# Designing a minibinder against a clostridial FMN reductase-like protein

A phenylalanine near the start of a target helix marks this site, with side chains from several binder helices gathered around its ring. Other aromatic and aliphatic residues lie beside it, bordered by lysine-bearing loops. The target is an NADPH-dependent FMN reductase-like domain-containing protein from Clostridia, possibly just one domain of it.

Target sequence: MKTLFIYFSYTGSGDLVAERLASKGAEVRKVQMKKALPRSFFFGILKGGFLALTKKKSALLDWNKNIEGYDHIIIGSPIWNARISSPINTVLSSLSLENKPLTFVFYAGSGTGKNAEMRVANEYPNAKVLFLKEPKKYQEELDKLDPLL

The 94-residue starting binder: DDDDFLENLLDELDDPDNRKEIKMLRRIAREYKRKFGEPLEFDRDAILEVFREVLKEFYPEDVEEFEELVDGNELAQNVMARILYSTILLFLKQ

Computed backbone of the complex, before any changes:
Amino acid sequence: MKTLFIYFSYTGSGDLVAERLASKGAEVRKVQMKKALPRSFFFGILKGGFLALTKKKSALLDWNKNIEGYDHIIIGSPIWNARISSPINTVLSSLSLENKPLTFVFYAGSGTGKNAEMRVANEYPNAKVLFLKEPKKYQEELDKLDPLL
Amino acid sequence: DDDDFLENLLDELDDPDNRKEIKMLRRIAREYKRKFGEPLEFDRDAILEVFREVLKEFYPEDVEEFEELVDGNELAQNVMARILYSTILLFLKQ
Repeated sequence: MKTLFIYFSYTGSGDLVAERLASKGAEVRKVQMKKALPRSFFFGILKGGFLALTKKKSALLDWNKNIEGYDHIIIGSPIWNARISSPINTVLSSLSLENKPLTFVFYAGSGTGKNAEMRVANEYPNAKVLFLKEPKKYQEELDKLDPLL
Repeated sequence: DDDDFLENLLDELDDPDNRKEIKMLRRIAREYKRKFGEPLEFDRDAILEVFREVLKEFYPEDVEEFEELVDGNELAQNVMARILYSTILLFLKQ
């Protein structure tokens, strides 16, 4: 089984997820916003929350969109304003995922994301959803990833 | 949702590496209170101006992005100002 993890990471949680999945044999692809979030963390959270609220699709630096040859796709996103992040909106709009086993891994400060969960249930009804609560602080949350591989 | 945003902010600011952010937020709260006194009221334009001025002091490289976000964008101005006001009130309790 060949697994591909495509993700965005703002504060490093996504990078920890990627490291864990890669150690278990997954291939990883990090996406990066073409226009980086501000240097101020507070301003970055303000802007990110606004982008998520308005359902914006953030432009990405060039990235590999070819998912042929992978049996399982995992999409990683932080939760902004209870929603999927704006760079991952772009990833989802760029890929055809209907015929692939699909899992979403969300890294959330509160461990939840109601609008993200509802969106996945509606748009990807066969996808698995996994929430990690603050994996930078609670690294045992990363153990939840092991059954995915 | 304002409650989820503020909770996430507080959790991230608990990290000691965020001391510069804490200093900036305290400065914003002090400057806003100094200019508007008591009772402290919501004034969108004043809050955004105080934020811009303090942002320029702490993160001058972010000022252009702030101007681009708010220029001609009533929704961004309103949302940001409301979150800033709530943050100001939080910091003034301490």

All structures and effects here come from computer prediction, and none is measured. Each round swaps binder residues in the baseline, the best design up to that point.

## Round 1

With phenylalanine in place of Tyr59 and leucine in place of Phe66, the predicted binding verdict is unfavorable. In the baseline, loop residue Tyr59 lies against target Arg39 and Ser40, and Phe66 in helix 4 meets target Phe43. The variant has no reliable pose, so the lost hydroxyl and the lost ring both remain suspects. Neither swap is kept.

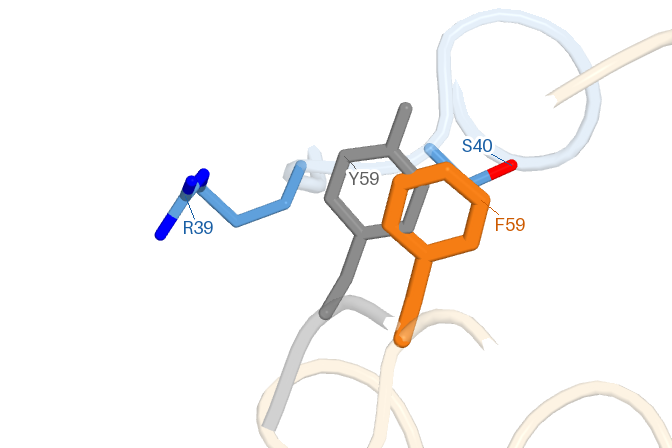
Phenylalanine (orange, new) in place of Tyr59 (gray, old), beside target Arg39 and Ser40 (blue). The close-ups each come from a single predicted structure, whose polar contacts are dashed; the discussion ignores those that don't recur across predictions.

## Round 2

Against the baseline, a variant with valine in place of Asp11, glutamine in place of Glu12 and aspartate in place of Glu21 wins on predicted affinity. In helix 1, Val11 packs against target Glu134, where aspartate brought like charges together. Gln12 stays on target Phe41 but gives up a salt bridge to target Lys136.

In helix 2, the shorter Asp21 retains hydrogen bonds to target Ser40 and the backbone of Phe41 and Phe42, and adds packing on Phe42. Relieved repulsion is a plausible benefit, though no swap is isolated. All three enter the baseline.

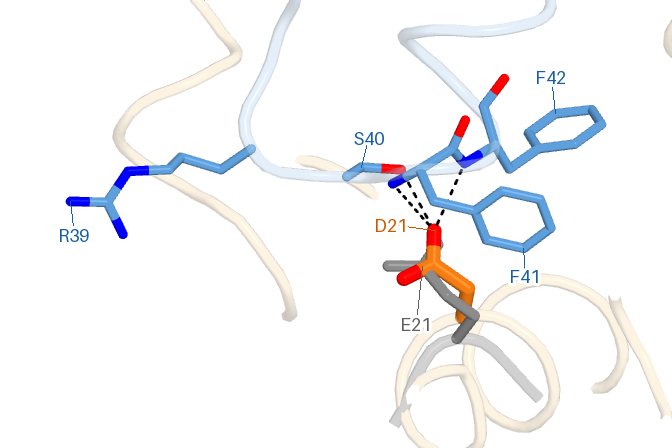
Aspartate in place of Glu21, with target Arg39, Ser40, Phe41 and Phe42.

## Round 3

When arginine in place of Glu65 and serine in place of Asn73 are introduced, the predicted complex is far weaker, with no dependable pose. Glu65 in helix 4 rests on target Pro38 and Phe43 and forms a salt bridge with Lys47, whereas loop residue Asn73 only grazes target Phe50. Charge reversal beside the lysine is the likelier culprit. The baseline stands.

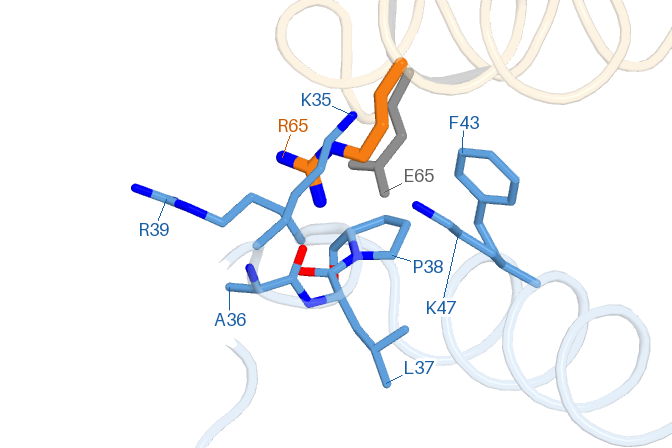
Arginine in place of Glu65, overlaid on the earlier pose near target Pro38, Phe43 and Lys47.

## Round 4

Given phenylalanine in place of Met24 and methionine in place of Thr87, the binder is predicted to underperform the baseline badly. Position 24 contacts target Phe42 either way, and Met87 packs against that ring where threonine hardly reached it. Binder Asp21 loses its packing on target Ser40, suggesting that the added bulk disturbs the fit. Both swaps are dropped.

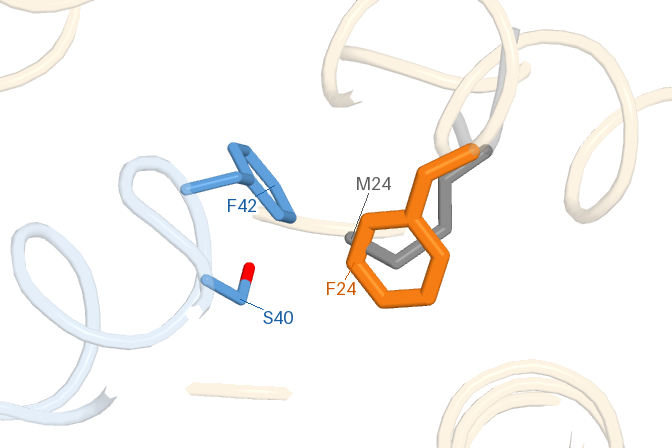
Phenylalanine in place of Met24, near target Ser40 and Phe42.

## Round 5

The variant with tyrosine in place of both Leu69 and Leu84 is classed as affinity-lowering in the prediction. Position 69 still touches target Phe43, Lys47 and Phe50, and position 84 still touches target Phe42 and Leu46. The contacts do not explain the loss, though large, polar-tipped rings may suit these greasy spots poorly. The leucines stay.

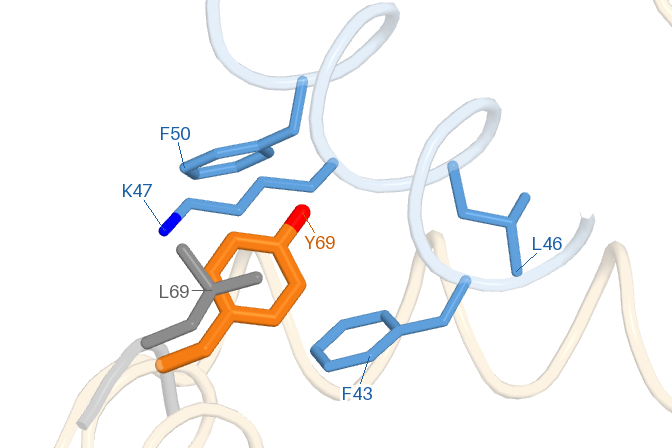
Tyrosine in place of Leu69, among target Phe43, Leu46, Lys47 and Phe50.

## Round 6

With glutamine in place of Ile83, the binder is expected to bind more avidly than the baseline. This helix 5 position packs on target Leu46 before and after. Elsewhere, binder Asp4 gains contact with target Ala82, and binder Phe5 with target Leu46. Glutamine may let helix 1 settle closer while offering an amide at the edge of the hydrophobic patch. It is carried forward.

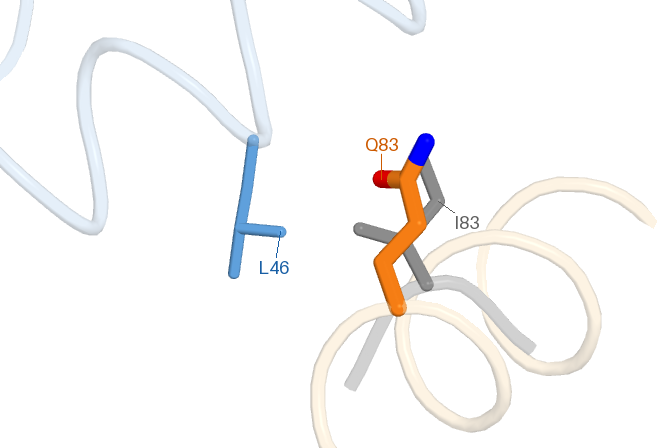
Glutamine in place of Ile83, next to target Leu46.

## Round 7

For alanine in place of Leu25 and lysine in place of Leu84, the computed binding verdict is strongly unfavorable, and no trustworthy pose emerges. Both leucines pack against target Phe42 in the baseline, and Leu84 also reaches target Leu46. A cavity, a buried charge or both could be responsible. The pair is discarded.

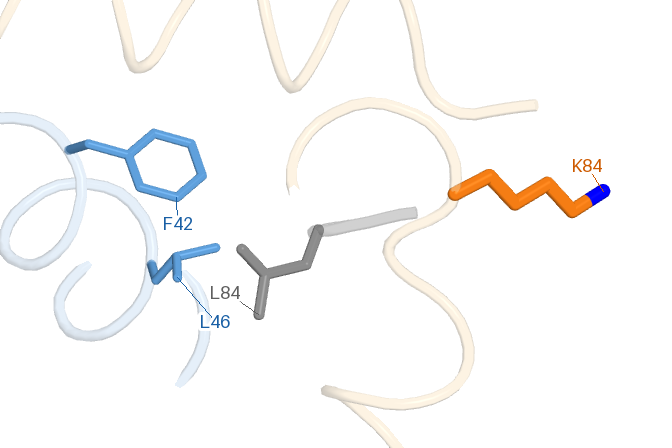
Lysine in place of Leu84, overlaid on the earlier pose beside target Phe42 and Leu46.

## Round 8

Against the baseline, a variant with serine in place of Asp1, glutamine in place of Asn8 and tyrosine in place of Glu65 loses heavily on predicted affinity. Position 1 remains marginal. Gln8 packs on target Ile45, abandoning asparagine's hydrogen bond to the target's Gly109 backbone.

Tyr65 touches target Lys35, Pro38 and Phe43 but cannot form the Lys47 salt bridge, and binder Asp15 loses its bridge to target Lys136. These polar losses may explain the result. Nothing is kept.

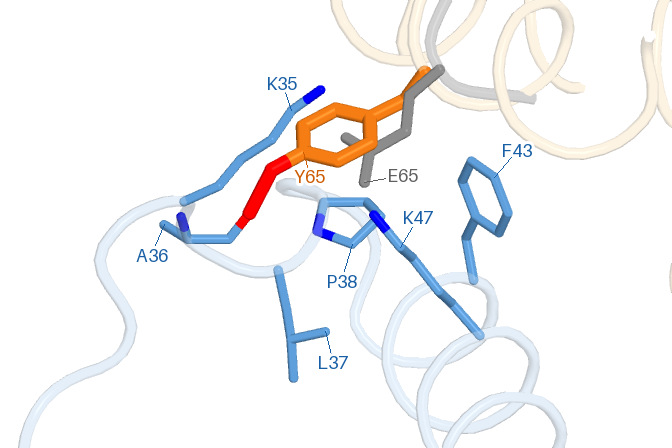
Tyrosine in place of Glu65, near target Lys35, Pro38, Phe43 and Lys47.

## Round 9

When lysine in place of Gln12 is introduced, the modelled complex is about as tight as before. The side chain stays on target Phe41 and trades contact with Thr11 for Ile45, so its aliphatic stem probably matters more than its tip. Gln12 remains.

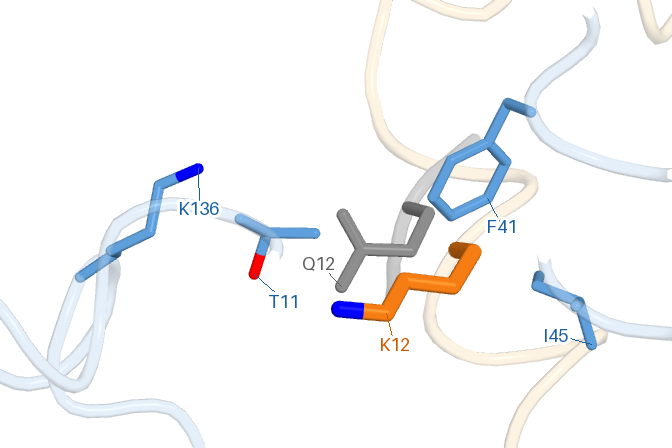
Lysine in place of Gln12, with target Thr11, Phe41, Ile45 and Lys136.

## Round 10

With lysine in place of Asp17 and isoleucine in place of Met80, the binder is predicted to outperform the baseline. Loop position 17 has no lasting target contact in either form. Met80 packs on target Phe43 and Leu46, while Ile80 only brushes Leu46.

Binder Asp21 and Val79 gain packing on target Phe42 and Phe50 respectively, and binder Gln83 hydrogen-bonds to target Asn81. The shorter isoleucine may let its neighbors approach, but the credit cannot be divided. Both swaps join the baseline.

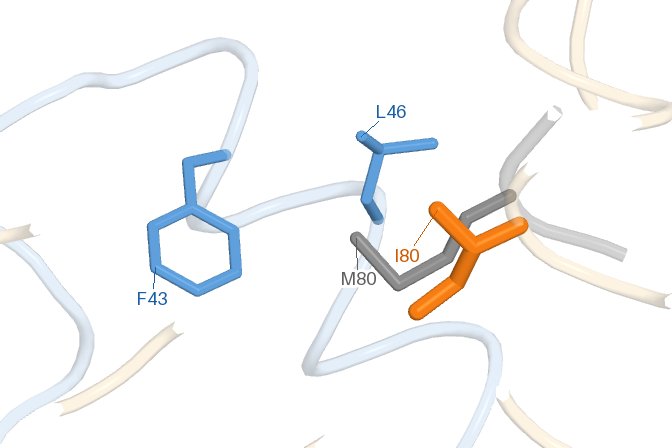
Isoleucine in place of Met80, beside target Phe43 and Leu46.

## Round 11

The variant with tyrosine in place of Asn18 is predicted to be affinity-preserving. Either loop residue lies on target Phe41. Binder Asp4 loses its hydrogen bond to target Ala82, and binder Asp14 its salt bridge to target Lys137, perhaps offsetting any benefit from the ring. Asn18 stays.

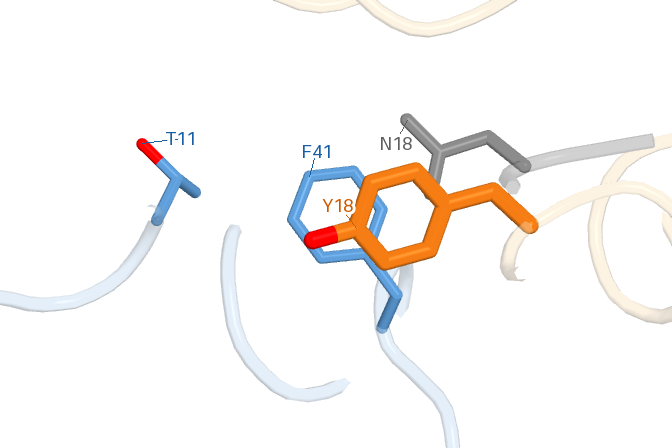
Tyrosine in place of Asn18, near target Thr11 and Phe41.

## Round 12

With glutamate in place of Asp4, the binder is expected to bind about as well as the baseline. The longer acid hydrogen-bonds to target Thr112 instead of the Ala82 backbone. Hydrogen bonds from binder Asn8 and Gln83 also disappear, so this polar edge seems to tolerate rearrangement. The swap is not adopted.

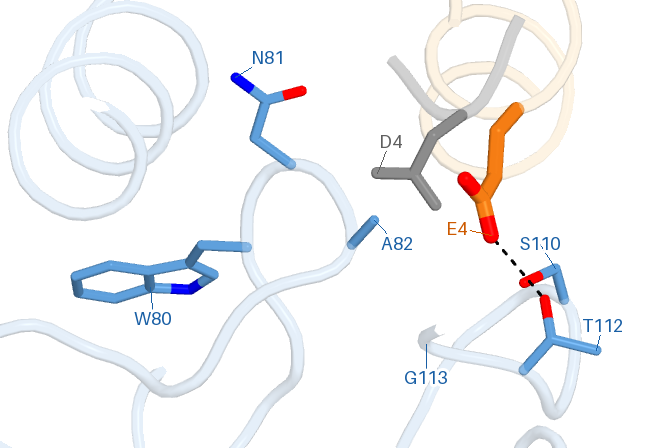
Glutamate in place of Asp4, near target Asn81, Ala82 and Thr112.

## Round 13

For arginine in place of Glu7, leucine in place of Asn18 and glutamine in place of Phe66, the predicted binding verdict is sharply unfavorable. Arg7 keeps target Ser110 and adds Gly109 and a salt bridge to Glu134, although binder Asp14 loses its bridge to target Lys137. Leu18 stays on target Phe41, and Gln66 on target Phe43.

Losing the ring at 66 is a reasonable suspect, as in round 1, but is never tested alone. The baseline holds.

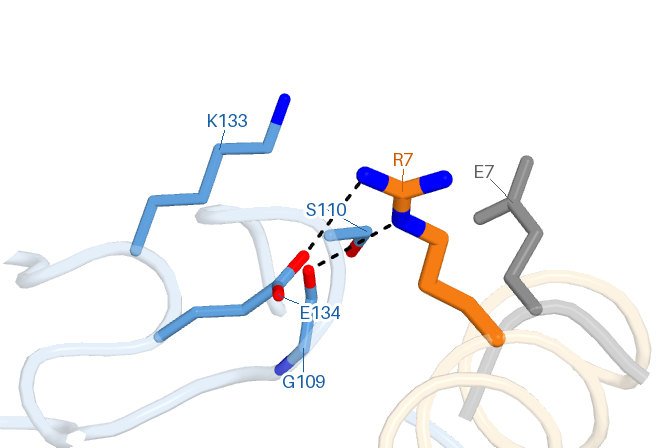
Arginine in place of Glu7, with target Gly109, Ser110 and Glu134.

## Round 14

Against the baseline, glutamate in place of Asp45 ties on predicted affinity. This helix 3 position makes no steady target contact with either acid, and the charge is unchanged. Asp45 is retained.

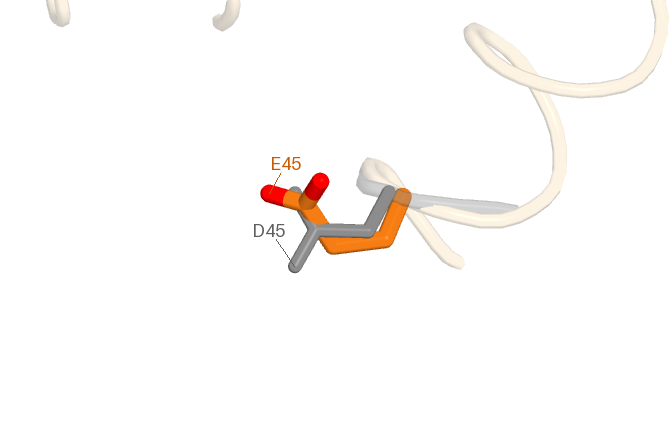
Glutamate in place of Asp45, with no target residue near enough to draw.

## Round 15

When isoleucine in place of Gln12 and proline in place of Leu75 are introduced, the predicted complex is weaker. Ile12 keeps target Phe41 and adds Ile45, while binder Asp4 loses packing on target Ala82. Pro75 still meets target Phe50, but may cover it less well or strain helix 5. Since position 12 tolerates lysine, suspicion leans toward the proline. Neither swap is kept.

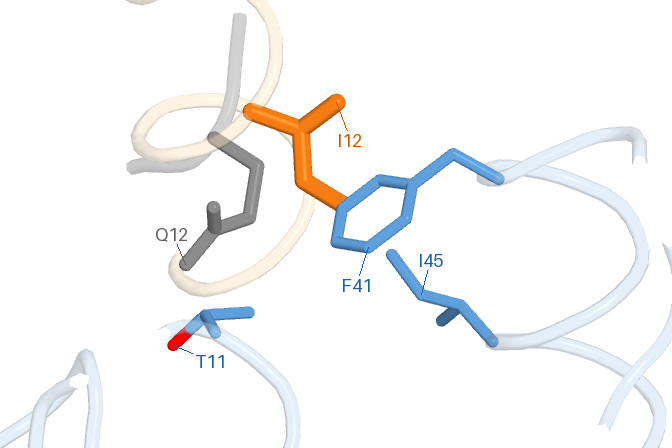
Isoleucine in place of Gln12, near target Thr11, Phe41 and Ile45.

## The resulting design

The best design is the round 10 baseline, carrying Val11, Gln12, Lys17, Asp21, Ile80 and Gln83. Its interface is confidently modelled, and it is predicted to bind far better than the start.

Final sequence: DDDDFLENLLVQLDDPKNRKDIKMLRRIAREYKRKFGEPLEFDRDAILEVFREVLKEFYPEDVEEFEELVDGNELAQNVIARQLYSTILLFLKQ

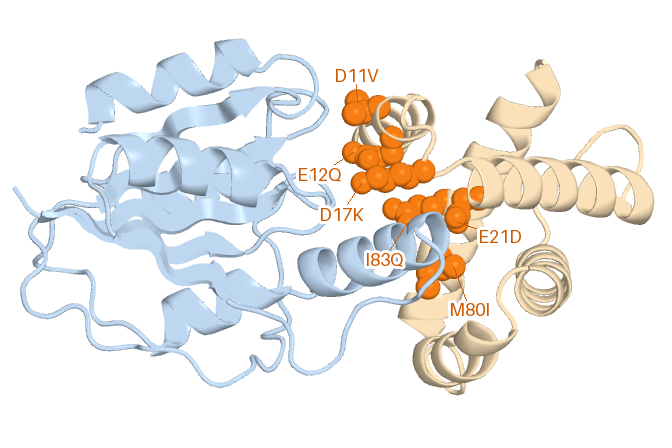
The final complex, with the target pale blue, the binder pale orange and side chains that differ from the start as orange spheres.

## What the target wants

The predictions favor a close hydrophobic fit around target Phe42, Phe43, Leu46 and Phe50. Binder Phe5, Leu9, Met24, Leu25, Phe51 and Leu84 surround Phe42, while Phe66 and Leu69 cover Phe43, and Leu69, Leu75 and Val79 meet Phe50. Variants that add bulk, polarity or proline here fare worse, although those swaps always come with others.

Around the rim, the favored design uses acids: binder Asp21 and Asp62 bond to the target backbone from Arg39 to Phe42, and Glu65 pairs with target Lys47. It also places neutral Val11 beside target Glu134. Glutamine in place of Ile83 is the only predicted gain isolated to a single swap, and binder positions 4, 12, 18 and 45 tolerate the single swaps tried.

The predictions argue against removing the acid at binder position 65, losing the ring at 66, or crowding or charging the pocket around target Phe42.